# A nanobody against a Peptoniphilus DUF4364 protein

The surface this nanobody covers is mostly helical, with loops at its edges and exposed hydrophobic side chains among polar and charged ones. It belongs to a DUF4364 domain-containing protein from Peptoniphilus.

Target sequence: METLNISELAQNKLILLFIIKGADNLFTEEELTSFILEREILNFFLFKQYISELLESNFIIFDSKNNYHITEDGKNALELFIENIPVEIKDKIIPSIMLFKRNKTSEKSVLSSYYKDEFERFFVNLTLKESENDILNLTLEVPNEDYAKSICENFKNNPDDFYLNIINYFD

Starting nanobody: QVQLQESGGGLVQPGGSLRLSCAASGDVSSLIAEGWYRQSPGKQRELVATININGKKIHVYSVKGRFTISRENAKNAWYLQMNSLKPEDTGVYYCHALDEDLSISWGQGTQVTVSS

In silico complex, binder last:
């Protein structure tokens, strides 16, 4: 079945609606800006232009919490054209949306440690929890103690990037 | 740059039928979706039905099974067949269209009144 081909401009606006709706309207202006720019979804000028046009068309609004909120009109447009967003784009963005929602709604615990076994091998244990649930639990053999320390420190400093990179590797 | 003209509104008894028409003129080649909104007394304007260029249709739940949107590409026109009309269907019905930039154009509205 062939899908309707829409303009790149319309597709990008639909991607913004998809992101805002997918995040349950939890993005502030600053958070959405960072989300879009860090993932190079749009440059800053295009992002600001398209957000302004979506606001003007009443497809999104600011709610009382200074969050972007998709309107019923925006949901209807998104439902009508959801198939015009390439599956590979949706699949690439969904993990980031899910991580944002989890970070916004849950308290996190980041645990990292390493140990040396009876055969002089080094292992790292990396755990990311949200509330009581394990999100990531990884044990990995590493070449030496300096490597183990580096991985644990990097994980502790950048746990979300670590998790997201693992998810995206399996795409 | 798209002009929209509604017709077909009026007064009808409960259980009756009406057919609304919208004719589009101007830069109609840019349109990717067409549809109908309504504004009932004391309420905000709400979507009734919409159809995209591939024929995918959305009807709001309250009218599903009773209202049918259709499009006649050769005439740049679309229609809302309204059957089994109820007093709560009373309102001003607006045709609308989306262009390839997701910009909205509106008609002027046509009154539909369902009363005995």

All structures and outcomes here come from computation, with no affinity measured. Numbering runs sequentially along each chain rather than following an antibody scheme. Each round changes the working design, the best so far, and is compared with it.

## CDR3 beside the target's F59

Round 1 changes the binder's I104->L, which is predicted to be tolerated, without benefit. Leucine rests against the target's F59 as isoleucine does, and the binder's L98 now reaches F59 too. Either shape seems to fit, and I104 stays.

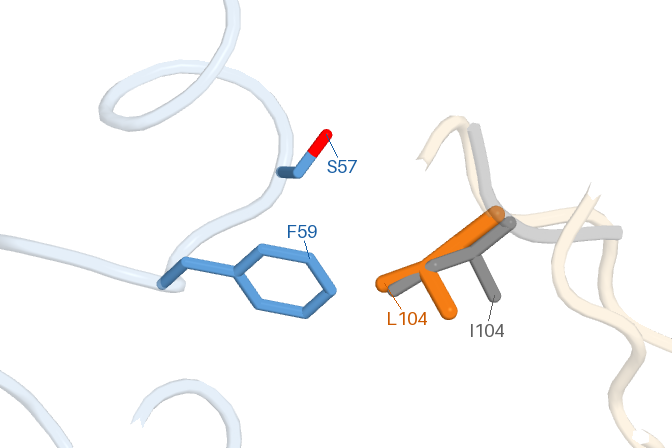
I104->L near target S57 and F59, with the old side chain gray, the new one orange and target residues blue. These views use one predicted model apiece and draw its polar contacts as dashes; only those that persist from model to model count as bonds in the text.

## CDR2 and its neighbors at the target's L4, L80 and F81

In round 2, N52->L is predicted to be severely damaging. The binder's N52 lies against target L80 and F81 and hydrogen-bonds to the L80 backbone. Leucine cannot make that bond, a plausible reason why the variant has no reliable binding pose.

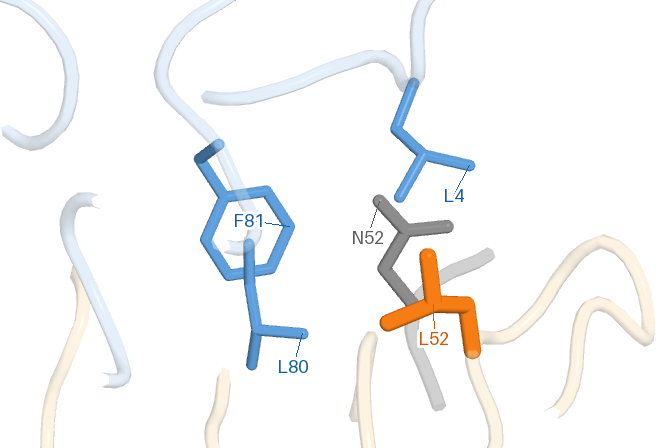
N52->L beside target L4, L80 and F81.

Round 3 pairs N52->G with L102->K, and the variant is predicted to bind far worse. Glycine removes the asparagine side chain, while lysine brings charge to a site lined by target A10, K13, L14 and F81. Either could explain why no convincing complex forms.

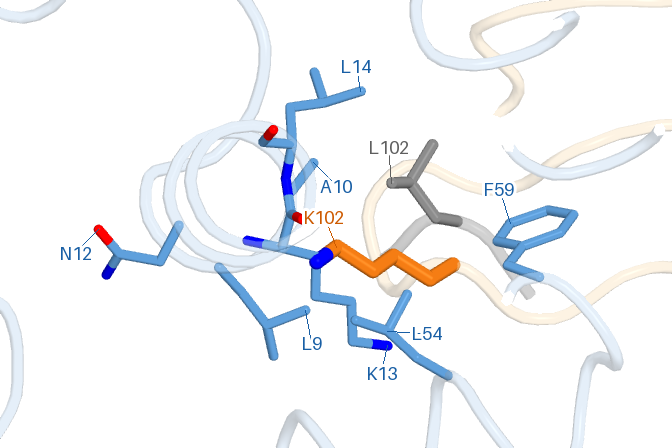
L102->K laid onto the earlier pose, among target A10, K13, L14 and F59.

With I53->L and I58->Y, round 4 is also predicted to be heavily damaging. The original isoleucines touch target L4 and the E79/L80 pair, respectively. Tyrosine may be too bulky, but the pose is too uncertain to separate the changes.

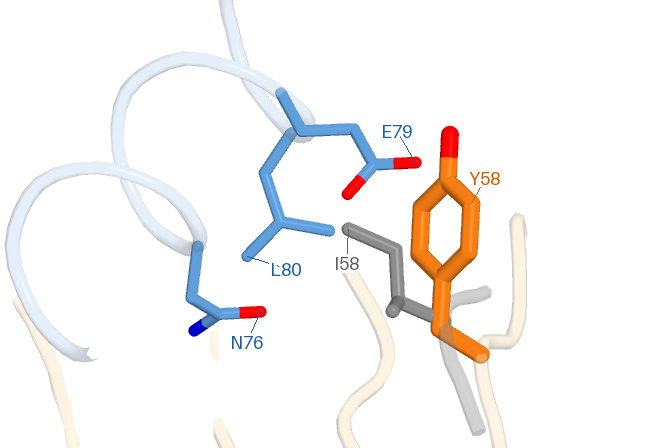
I58->Y beside target N76, E79 and L80.

Round 5 tries I53->V with N54->T, a pair predicted to be tolerated. The shorter valine loses steady contact with target L4, threonine keeps asparagine's contact with it, and the binder's L102 picks up target F59. With no net gain, neither change is kept.

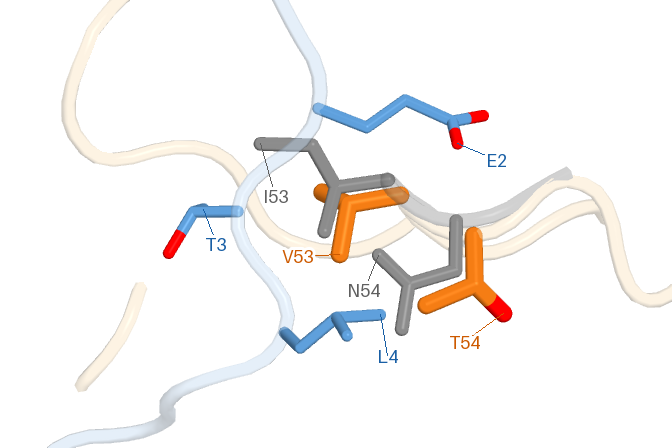
N54->T and I53->V near target E2, T3 and L4.

Round 6 combines I53->V with N54->H and is predicted to bind about equally well. Valine again lets go of target L4, and the binder's L102 again reaches target F59. Histidine touches L4 and hydrogen-bonds to its backbone, but the pair brings no advantage and is dropped.

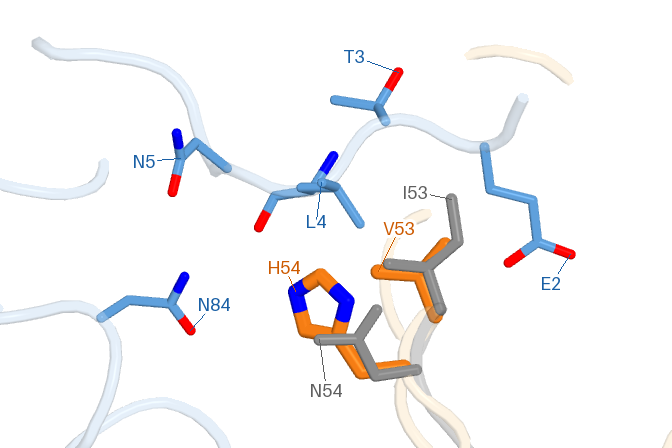
N54->H and I53->V near target L4, N5 and N84.

For round 7, I32->S plus I58->N is predicted to be very damaging. Polar side chains replace isoleucines that cover target F81 and E79/L80, respectively, and no dependable pose remains. Lost hydrophobic burial at either site is a likely cause.

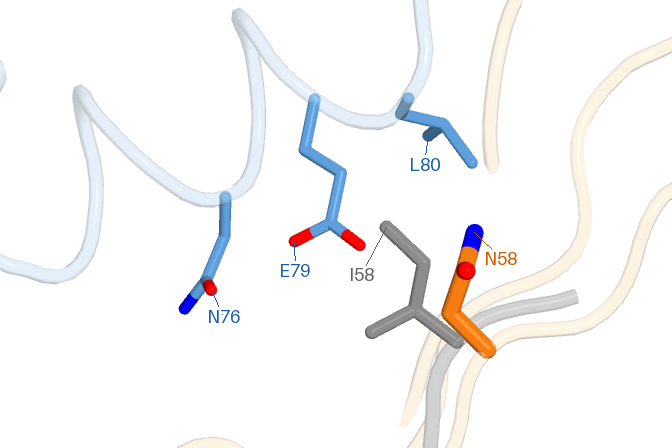
I58->N laid onto the earlier pose, beside target N76, E79 and L80.

## CDR3 along the target's S7 to L14

N54->D and D101->F, in round 8, are predicted to be neutral together and are not kept. Aspartate loses position 54's contact with target L4. Phenylalanine preserves position 101's packing on target L9 and its backbone hydrogen bond to K13, which needs no particular side chain.

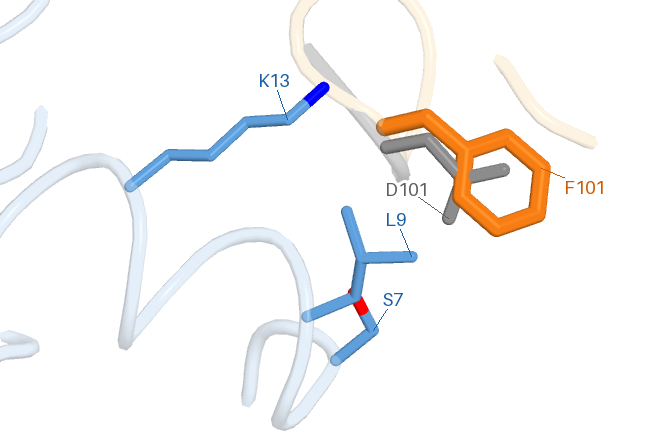
D101->F beside target S7, L9 and K13.

Round 9 makes L102->I alone, and it is predicted to bind worse. Isoleucine still touches target A10, K13 and L14, but trades F81 for F59. Its branch sits closer to the backbone, so leucine's shape probably suits the reach toward F81 better.

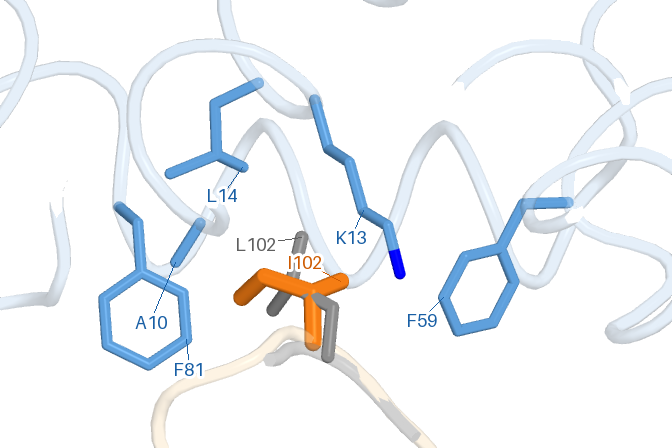
L102->I among target A10, K13, L14, F59 and F81.

In round 10, S29->F with E100->P is predicted to be damaging. Position 29 has no lasting target contact either way, and position 100 keeps its backbone hydrogen bond to target S7. The contacts leave this loss unexplained.

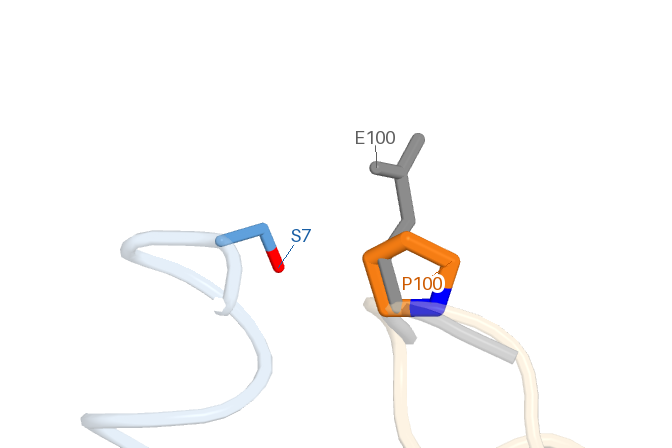
E100->P beside target S7.

## CDR1 and CDR2 from the target's N-terminus to L80

Round 11 introduces I32->V and I53->Y, and the result is predicted to bind far better. Valine keeps target F81 and adds L4 and I6. Tyrosine retains L4, packs against N5 and hydrogen-bonds to N5 and N84, while the binder's L102 loses contact with target K13.

A ring with a polar tip plausibly suits this mixed surface, although the gain belongs to the pair. Both changes enter the working design.

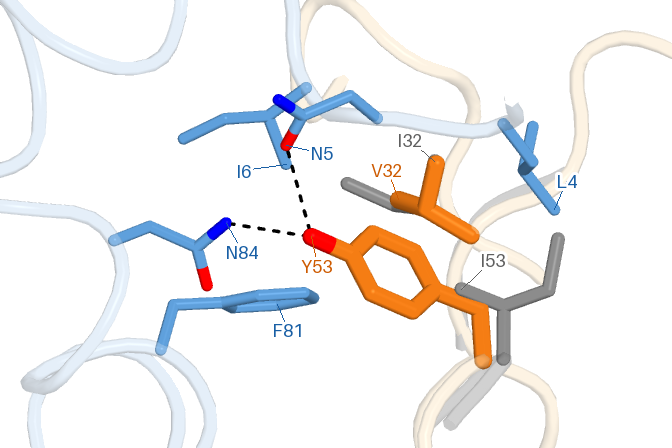
I53->Y and I32->V among target L4, N5, I6, F81 and N84.

Round 12, T50->R with N52->D, is predicted to be severely damaging. Both original residues sit against target L80, and the variant has no trustworthy pose. Burying charges there is probably costly, and aspartate lacks asparagine's hydrogen-bond donor.

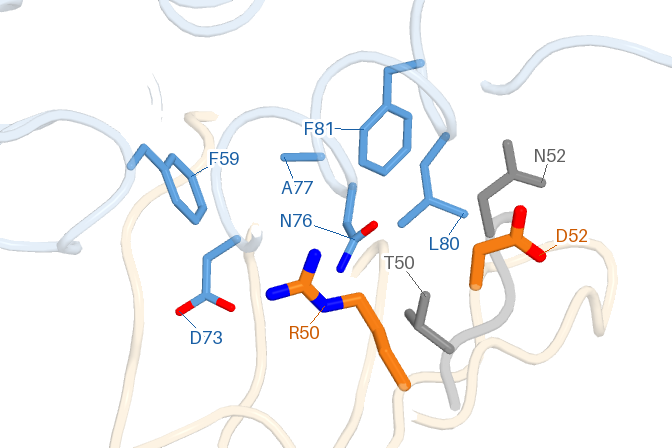
N52->D and T50->R near target D73, N76, L80 and F81.

## CDR3 and position 58 across the target's helices

The single change of round 13, E100->V, is predicted to bind worse. The binder's backbone hydrogen bonding to target S7 survives, so the contacts offer no explanation. Valine, like proline earlier, removes a charge and restricts the backbone, and either effect might matter.

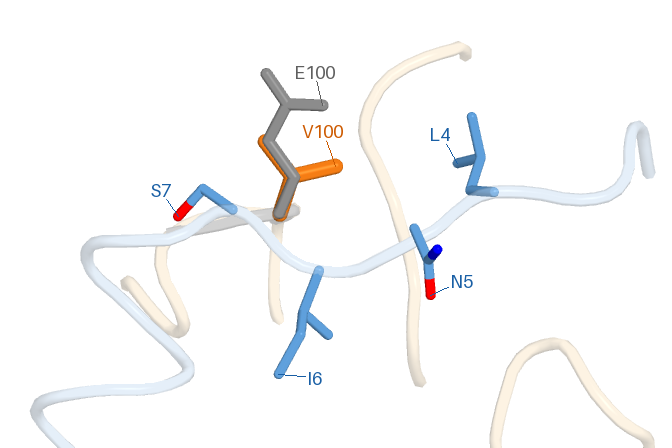
E100->V beside target L4, N5, I6 and S7.

Round 14 brings I58->L and I104->N, together predicted to be advantageous. Leucine keeps target E79 and L80 and extends to N76. Asparagine exchanges packing on target S57 and F59 for a hydrogen bond to the S57 backbone.

The binder's Y37 loses its hydrogen bond and packing with target D73, but the new contacts apparently outweigh that. Both changes carry forward, with neither tested alone.

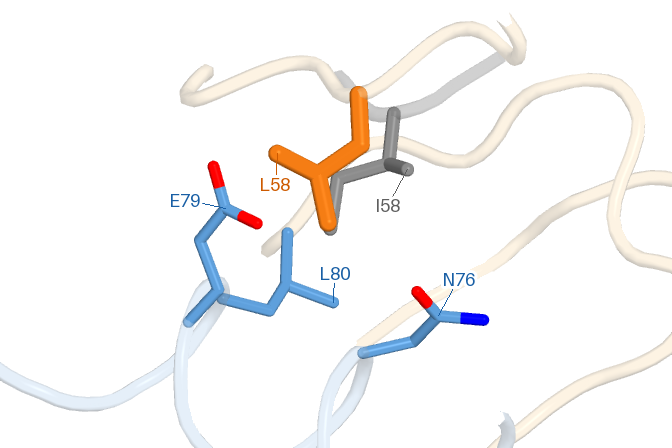
I58->L beside target N76, E79 and L80.

In round 15, S103->R is predicted to bind better. Serine only grazes target K13, whereas arginine reaches target E53 and forms a salt bridge. That attraction seems to outweigh the like charge of nearby K13, and R103 joins the working design.

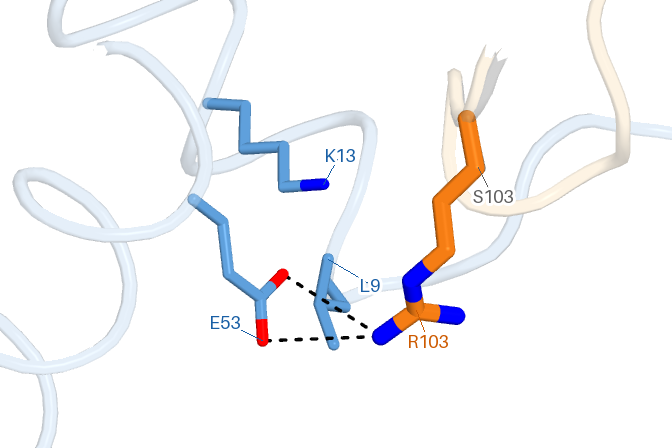
S103->R near target L9, K13 and E53.

Round 16 combines L58->D with D101->I and is predicted to be strongly damaging. Aspartate loses leucine's hold on target N76, E79 and L80, perhaps repelled by E79. Isoleucine keeps the contacts with target L9 and K13 but loses the hydrogen bond D101 now makes to S7.

Elsewhere, the binder's Y53 loses its bond to target N5 and R103 its salt bridge, though N104 gains target F59. The earlier tolerance of F101 casts suspicion on D58, but that was in a different design.

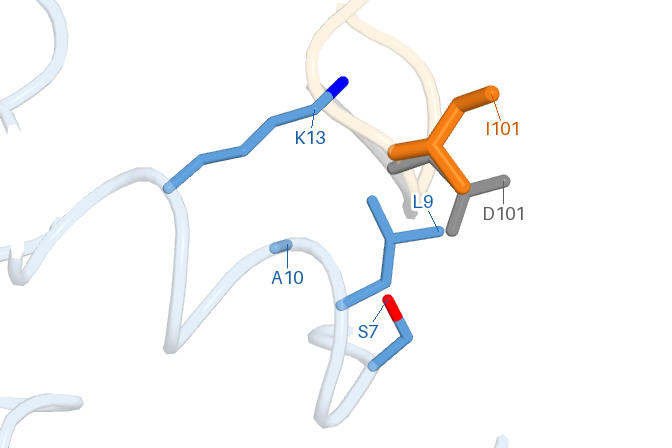
D101->I beside target S7, L9, A10 and K13.

K56->R and N104->H, in round 17, are predicted to be tolerated, with no clear gain. Arginine keeps the hydrogen bond to the target's E79 backbone, adding packing on L80 and a salt bridge to E83. Histidine keeps the bond to target S57 and packs against S57 and F59. The added contacts do not improve the prediction, so the working design stands.

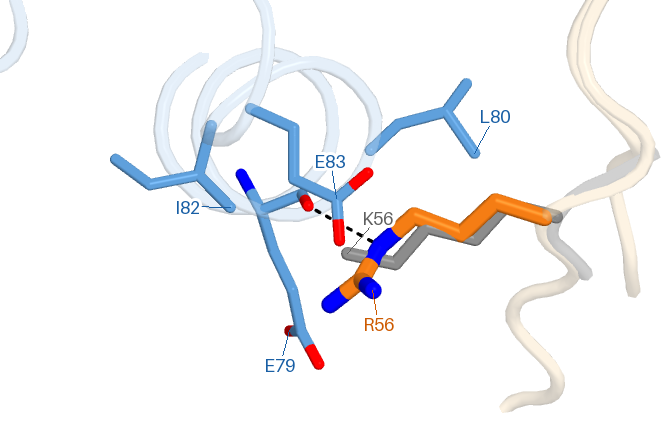
K56->R beside target E79, L80, I82 and E83.

## The whole interface

The best design comes from round 15 and carries I32->V, I53->Y, I58->L, S103->R and I104->N. It is predicted to bind far better than the start, with a confidently modelled interface in which framework R45 also forms a salt bridge to target D73.

Final nanobody: QVQLQESGGGLVQPGGSLRLSCAASGDVSSLVAEGWYRQSPGKQRELVATINYNGKKLHVYSVKGRFTISRENAKNAWYLQMNSLKPEDTGVYYCHALDEDLRNSWGQGTQVTVSS

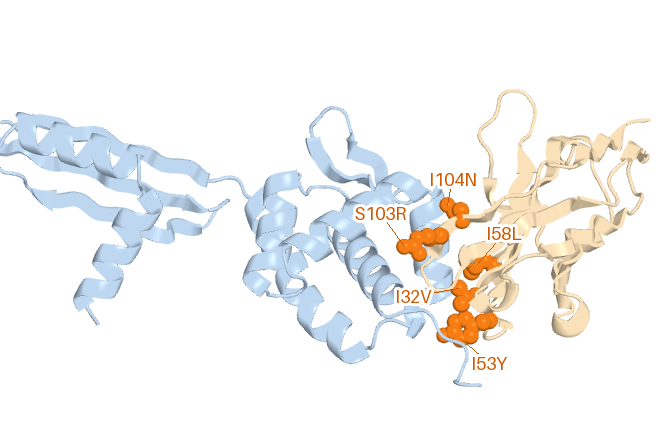
The complete complex, with the target pale blue, the binder pale orange and side chains that differ from the start as orange spheres.

The predictions favor a binder that covers the target's L80 and F81 with compact, uncharged side chains: V32, A33, T50, N52 and L58, plus L102 bridging F81 to A10 and L14. Asparagine at 52 looks especially important, combining packing with a backbone hydrogen bond.

Around that core, they favor tyrosine at binder position 53 for target N5 and N84, arginine at 103 for target E53, and E100 beside target S7. Binder positions 54, 56 and 104 appear more forgiving.

The changes to avoid are replacing N52 and putting a beta-branched residue at 100 or 102. Charged or small polar replacements at 32, 50, 58 and 102, and tyrosine at 58, also look risky, though that evidence comes only from paired changes.